# Reading a nanobody interface, one side chain at a time

Our target is a DUF861 domain-containing protein from an Actinomycetes bacterium: MSGTTIPHLNVHDTEWAPMELGHESILYRSADRLRIAGTFKESGTLRLLMPFDEFVYVIAGTVTMTNHDVDQTFTAGPGEAFWVMQGSDVTWTMSDDFHDITVLISDTPMSG

Our starting nanobody is: QVQLQESGGGLVQPGGSLRLSCTASESLDDNVRVGWYRQISGKERELVARIKGSGSSTDYSDSVKGRFTITRDNTKNTVYLQMNSLKRGDTAVYYCNARVSFRSQDIHIWGQGTQVTVSS

Predicted structure:
């Protein structure tokens, strides 16, 4: 019999913690640190080689994604979803009101 | 992916000066923190100096305060470490580092390192 509770939150009524690019509310972090789920309010532009897979569902605002590996660019707004694969060379351009819910999956332990 | 290249290391006498340069292969976003770490032989890498992409916020280790100055020239995608009043204890490999924070995860990009030797 499992003693683990089911974590849950309301993305519109949750406790926010500050982070570098905005605010976060973490729903779940696996014990092995390979999986994180949470909701984020971030803005700005950054380019990185993705250190994890990430499922994204946009709640508010917009994000423009540029995948430099194949010259793909798209913009996602509320109700749209996408998956970014670990190792992708991408630029995220997030509006000032950008808000999403995500799952992060890595083959190496994540911090935080 | 952004790549970092250090230069400016070398041999210098105690009391001397060196200027290290770290050039990024492309423009760095304002939210990227760029800095210098050093590895003294037999020790772990330690922070020396760090500057935010805007250039307005700097952070120095206690051992270098007043002697080292970090600056950033965004037109050249370059961060400089001016090292004055060098001491034998400053001998180390100096590494440029860019820190990107995303989803509360710190992603570090490291240069290859440049040797600084303070010796008479």
């Amino acid at each position: 019999m499992s003693g683990t509770t089911i974590p849950h939150l309301n993305v519109h009524d949750t406790e926010w913690a500050p982070m570098e690019l905005g605010h976060e509310s973490i729903l779940y972090r696996s014990a092995d640190r390979l999986r994180i789920a949470g909701t984020f309010k971030e803005s700005g532009t950054l380019r990185l080689l993705m250190p994890f897979d990430e499922f994204v569902y946009v709640i508010a605002g917009t994000v423009t994604m540029t995948n430099h590996d194949v010259d793909q660019t798209f913009t996602a707004g509320p109700g749209e979803a996408f998956w970014v694969m670990q190792g992708s060379d991408v630029t995220w351009t997030m509006s000032d009101d950008f808000h999403d819910i995500t799952v992060l999956i890595s083959d190496t332990p994540m911090s935080g | 992916q952004v790549q970092l290249q250090e230069s400016g290391g070398g041999l210098v006498q105690p009391g001397g000066s060196l200027r290290l340069s770290c050039t990024a292969s492309e423009s760095l976003d304002d939210n990227v923190r760029v800095g210098w770490y050093r590895q003294i032989s037999g020790k772990e890498r330690e922070l020396v100096a760090r500057i935010k992409g805007s250039g307005s916020s700097t952070d120095y280790s206690d051992s270098v305060k007043g002697r080292f100055t970090i600056t950033r020239d965004n037109t050249k995608n370059t961060v400089y470490l001016q090292m004055n009043s060098l001491k034998r204890g400053d001998t180390a490999v100096y590494y440029c580092n860019a820190r990107v924070s995303f989803r509360s995860q710190d992603i570090h990009i490291w240069g290859q390192g440049t040797q600084v030797t303070v010796s008479s």

Numbering runs sequentially along each chain, without any antibody scheme. The structures and their effects on binding are all computed, and none has been tested experimentally.

The site is mostly strands, with loops at its edges. The binder's CDR3 sets F102 among the target's L46, L48, M50, F52 and W92, and R103 against the acidic E42, E54 and D100. CDR1 lies near the target's E20, L21 and R47. We compare each candidate with the parent, the best design so far.

## The flanks of the site

We begin with N31V, in CDR1, where the asparagine rests on the target's L21. I'd call it neutral for predicted binding. Valine keeps that contact, so the amide seems unnecessary here.

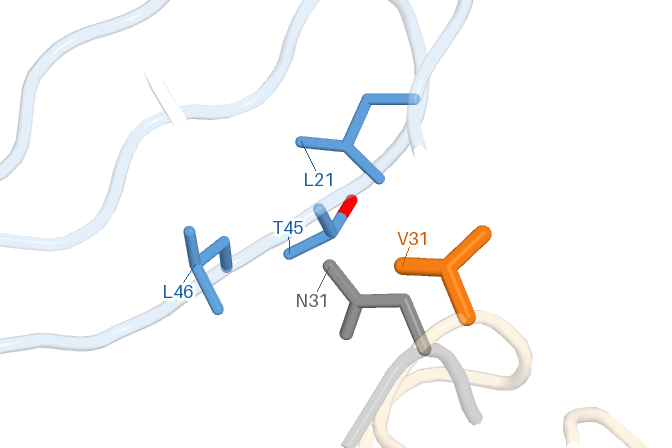
N31V beside the target's L21, T45 and L46, with the old side chain gray, the new one orange and target residues blue. The close-ups each come from a single predicted structure, whose polar contacts are dashed; the description keeps to bonds found in a majority of the models.

Next comes Q105Y, in CDR3. The glutamine lies against the target's F52, M110 and S111, hydrogen bonding to the side chain and backbone of S111. On this prediction, Q105Y would make binding weaker. Tyrosine touches P51, F52 and M110, but that packing apparently cannot replace the lost bonds to S111.

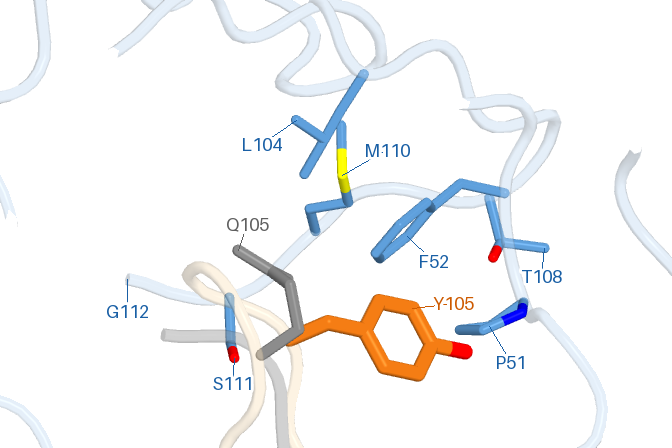
Q105Y with the target's P51, F52, M110 and S111.

Now take D29Y, in CDR1, where the aspartate hydrogen bonds to the backbone of the target's R47. What it produces in the model is tighter binding. Tyrosine gives up that bond and lies across T45, L46 and R47, probably covering more of the strand. D29Y is carried forward.

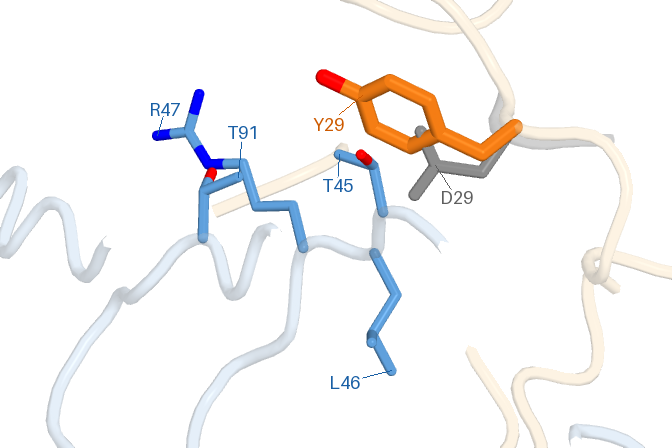
D29Y with the target's T45, L46 and R47.

## CDR2 and the acidic edge

G53L replaces a CDR2 glycine that has no lasting contact with the target. I'd call this one neutral in the prediction. Leucine finds no partner either, so its bulk presumably goes unused.

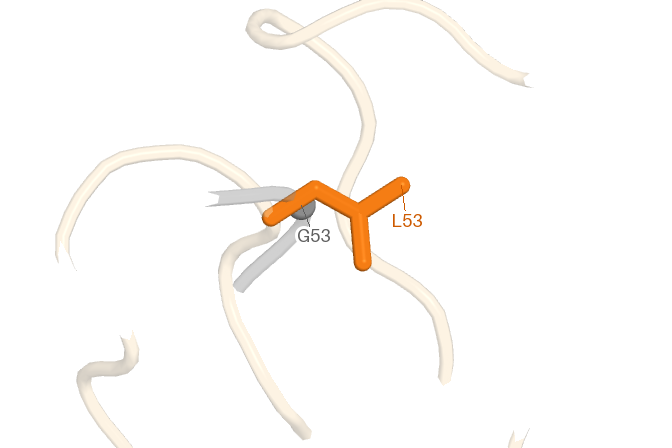
G53L, with no target residue near enough to draw.

With S101L we enlarge a CDR3 serine that rests against the target's E20. On this prediction, binding would be about the same. Leucine touches the same glutamate, which probably offers a hydrophobic side chain little reward.

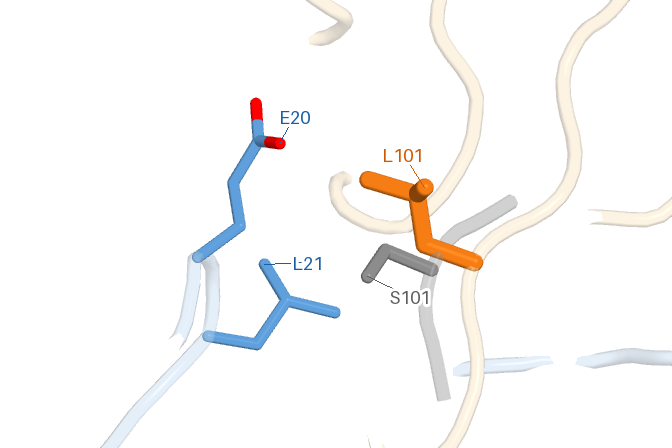
S101L with the target's E20 and L21.

## Along CDR1

The binder's E26 lies against the target's R47 and forms a salt bridge with it. What E26L produces is weaker predicted binding. Leucine still touches the arginine but cannot pair with its charge, the likely cause of the loss.

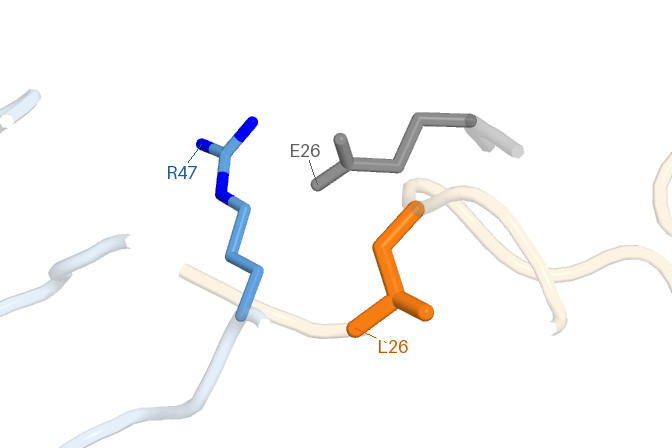
E26L with the target's R47.

We return to position 31 for N31A. In this parent, the asparagine touches the target's L21 and L46. I'd call N31A a loser for modeled binding. Alanine keeps only L21, and the binder's F102 loses M50 and F52. Since valine was tolerated, albeit in the earlier parent, size may matter more here than polarity.

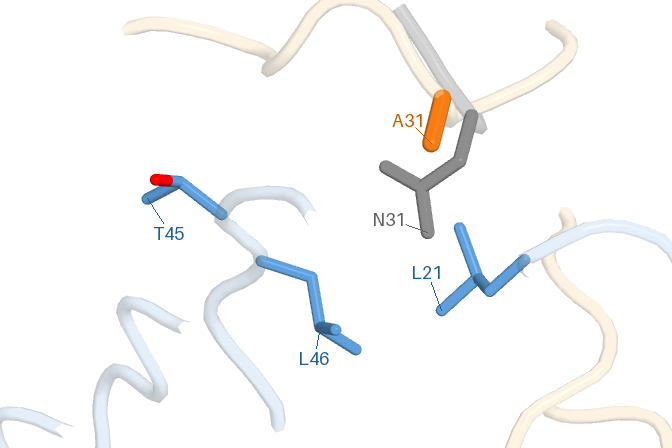
N31A with the target's L21, T45 and L46.

R33E reverses the charge of a CDR1 arginine that forms a salt bridge with the target's E20. On this prediction, it would make little difference to binding. The new glutamate makes no steady contact, which suggests the bridge is worth little, perhaps because the binder's R99 also pairs with E20.

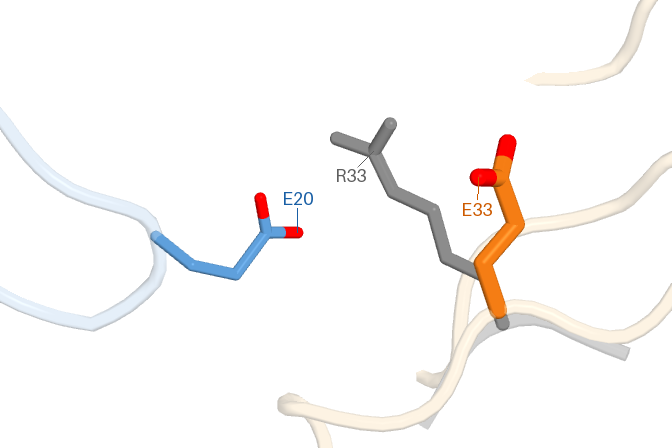
R33E with the target's E20.

## The target's tail and the strand at T45

Q105T shortens the glutamine that reaches the target's F52, M110 and S111. What it produces is weaker computed binding. Threonine touches P51 and F52 but misses M110 and S111, and the binder's R99 loses its bridge to E20. Both replacements at 105 forfeit the hydrogen bonds to S111, so glutamine's reach and polar tip probably matter.

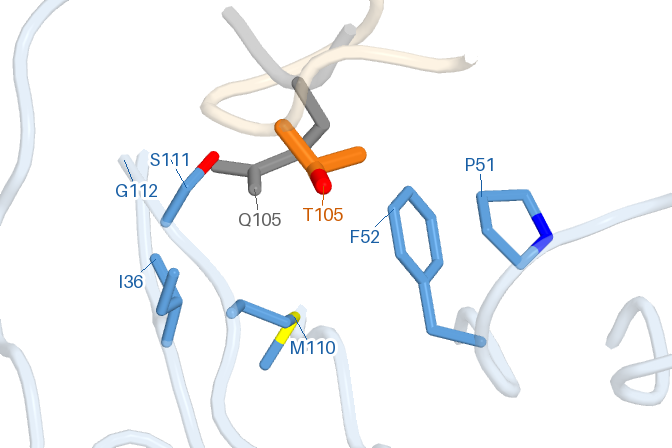
Q105T with the target's P51, F52, M110 and S111.

Y29V swaps the tyrosine spanning the target's T45, L46 and R47 for a small branched residue. I'd expect a loser for binding, going by the model. Valine reaches only T45, supporting the idea that this position rewards broad coverage.

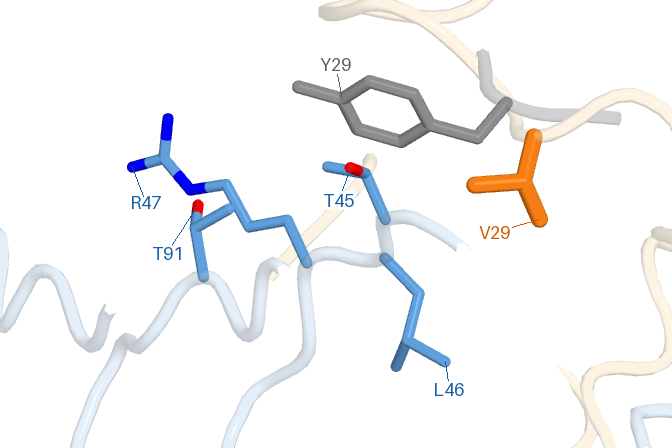
Y29V with the target's T45, L46 and R47.

## The acidic patches

Now consider R103F, in CDR3. The arginine lies against the target's F40, F52 and L104 and forms salt bridges with E42, E54 and D100. On this prediction, binding would be about the same. The pose shifts, however, and phenylalanine settles against M19, L21, E42, L46 and M94. The new packing may offset the lost charge pairs, so we cannot conclude that they are dispensable in the original pose. The parent keeps its arginine.

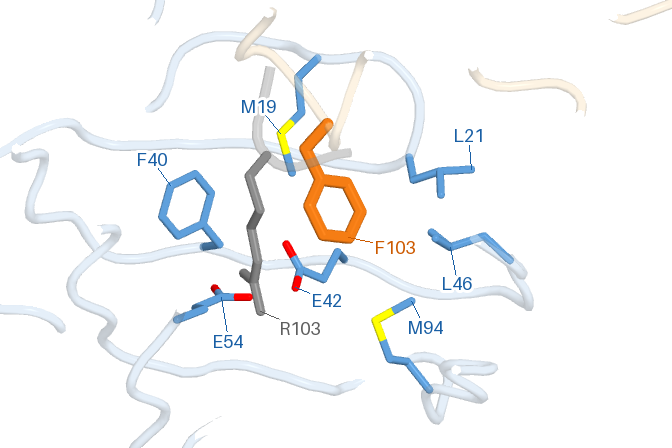
R103F with the target's M19, L21, E42, L46 and M94.

R33K keeps the positive charge of the arginine paired with the target's E20. What it produces is essentially unaltered predicted binding. Lysine only grazes E20, again suggesting that this bridge contributes little.

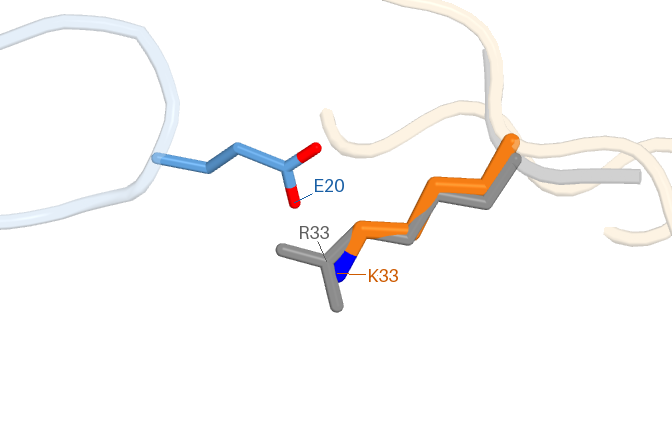
R33K with the target's E20.

R103H puts histidine in place of the arginine bridging the target's E42, E54 and D100. I'd call it a loser for predicted binding. Histidine touches F40, W92, T102 and L104 and hydrogen bonds to E42 and E54, but the salt bridges vanish, and the binder's F102 loses M50 and F52. Being mostly uncharged, it probably serves the acidic cluster less well, without finding the alternative fit that phenylalanine does.

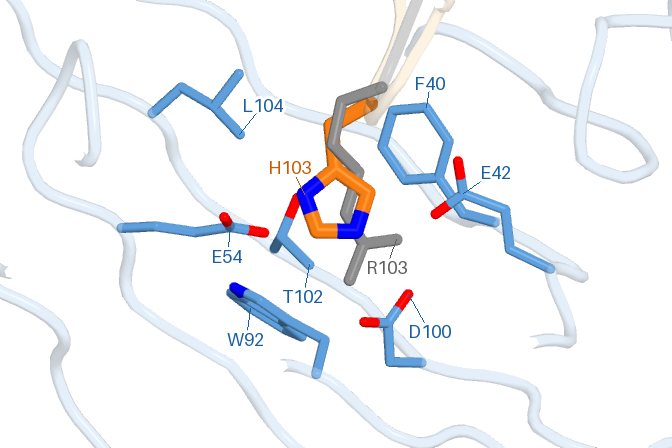
R103H with the target's F40, E42, E54, W92 and D100.

R33Y brings an aromatic ring to the position where arginine pairs with the target's E20. On this prediction, it would make binding stronger. Tyrosine only brushes E20, while the binder's F102 picks up M94. An indirect effect on the loops is possible, but the contacts offer no clear explanation. R33Y joins D29Y in the parent.

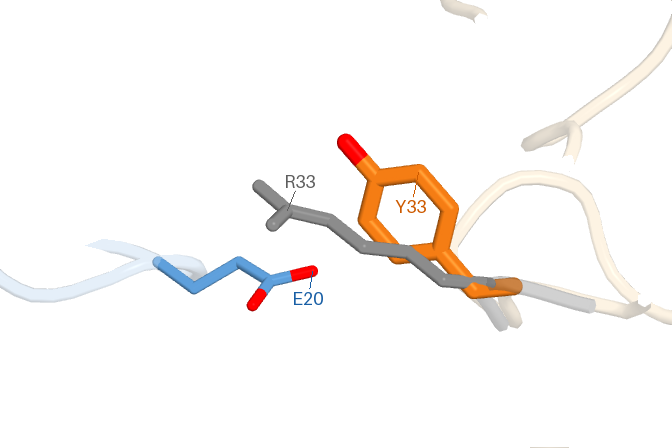
R33Y with the target's E20.

## Around L46, L48 and P51

V100I slightly enlarges a CDR3 valine that rests on the target's L46. What it produces in the model is much the same binding. Isoleucine trades L46 for glancing contact with R47 and L48, so the added carbon seems to buy nothing.

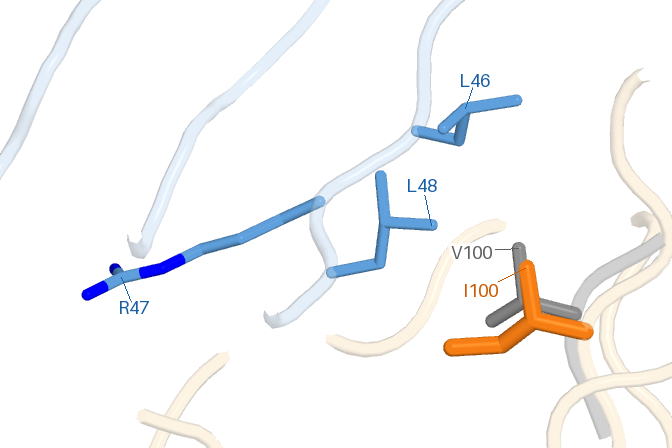
V100I with the target's L46, R47 and L48.

I107V trims a CDR3 isoleucine lying against the target's L48 and P51. I'd call it a winner for predicted binding. Valine keeps only P51, and the binder's F102 and R103 also shed some contacts. A smaller residue might let the loop sit more comfortably, though the contacts don't account for the gain. I107V is carried forward.

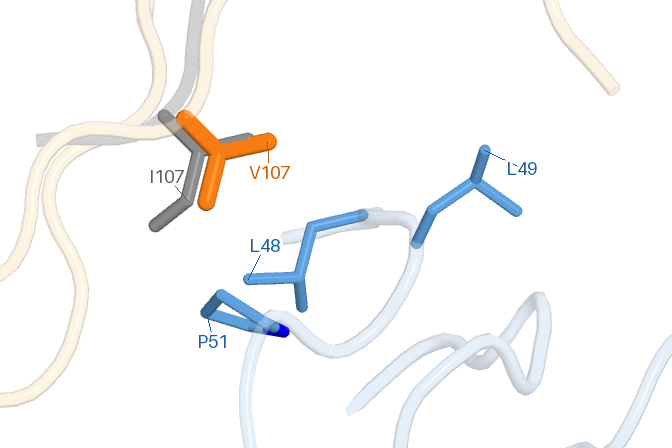
I107V with the target's L48, L49 and P51.

## CDR2 and the CDR3 tip

T58I changes a CDR2 threonine that makes no persistent contact with the target. On this prediction, binding would be about the same. Isoleucine also stays clear, presumably too far away to contribute.

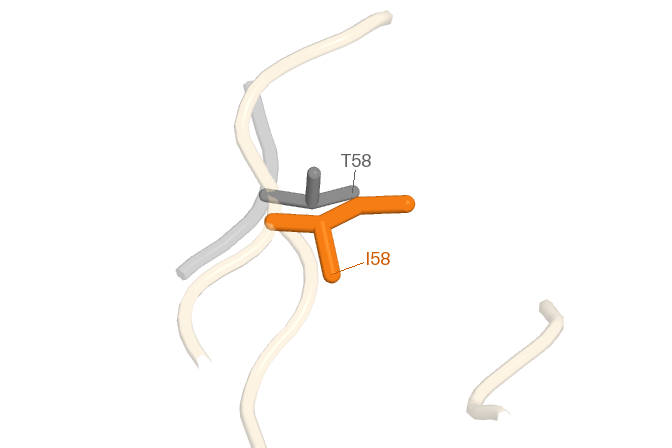
T58I, with no target residue within drawing range.

S104G removes the CDR3 hydroxyl that hydrogen bonds to the target's E24. What it produces is little change in predicted binding. Glycine's backbone bonds to S111 instead, perhaps a roughly even exchange, and the parent keeps its serine.

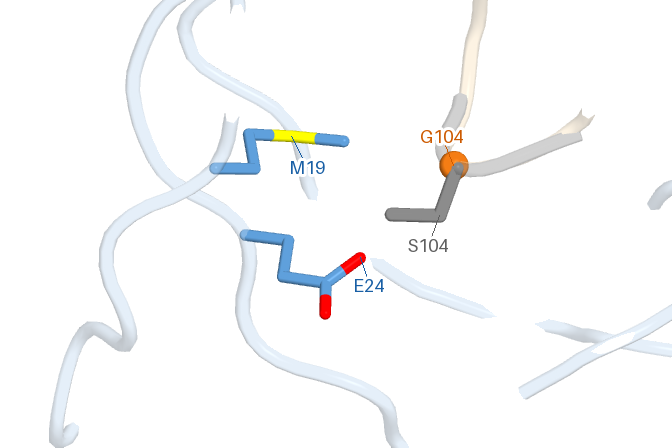
S104G with the target's M19 and E24.

## The whole interface

The best design carries D29Y+R33Y+I107V. Its predicted binding is far better than that of the start, and its interface is modeled with confidence.

Here is its sequence: QVQLQESGGGLVQPGGSLRLSCTASESLYDNVYVGWYRQISGKERELVARIKGSGSSTDYSDSVKGRFTITRDNTKNTVYLQMNSLKRGDTAVYYCNARVSFRSQDVHIWGQGTQVTVSS

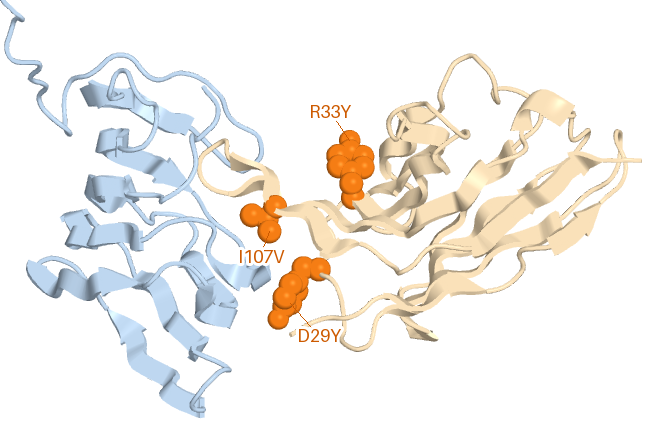
The final complex, with the target pale blue, the binder pale orange and the side chains that differ from the start as orange spheres.

So what does this target want? The predictions favor a CDR3 that meets both its hydrophobic and its acidic surfaces. The binder's F102 sits among the target's L46, L48, M50, F52 and W92, although no candidate tests its replacement. At binder position 103, arginine suits the cluster of E42, E54 and D100; histidine does worse, and phenylalanine holds level in a shifted pose. Position 105 favors glutamine, long and polar enough to hydrogen bond to the target's S111.

In CDR1, the predictions favor a broad aromatic residue at 29, over the target's T45 and L46, and something larger than alanine at 31. Glutamate at 26 is preferred to leucine, although its bridge to the target's R47 is absent from the final model. Tyrosine at 33 and valine at 107 are also favored, for reasons the contacts leave open.

The models argue against shrinking binder positions 29 and 31, removing the charge at 26, or giving up the bonds from 105 to the target's S111. They show little return from added hydrophobic bulk at 53, 58, 100 or 101, or from preserving a positive charge at 33.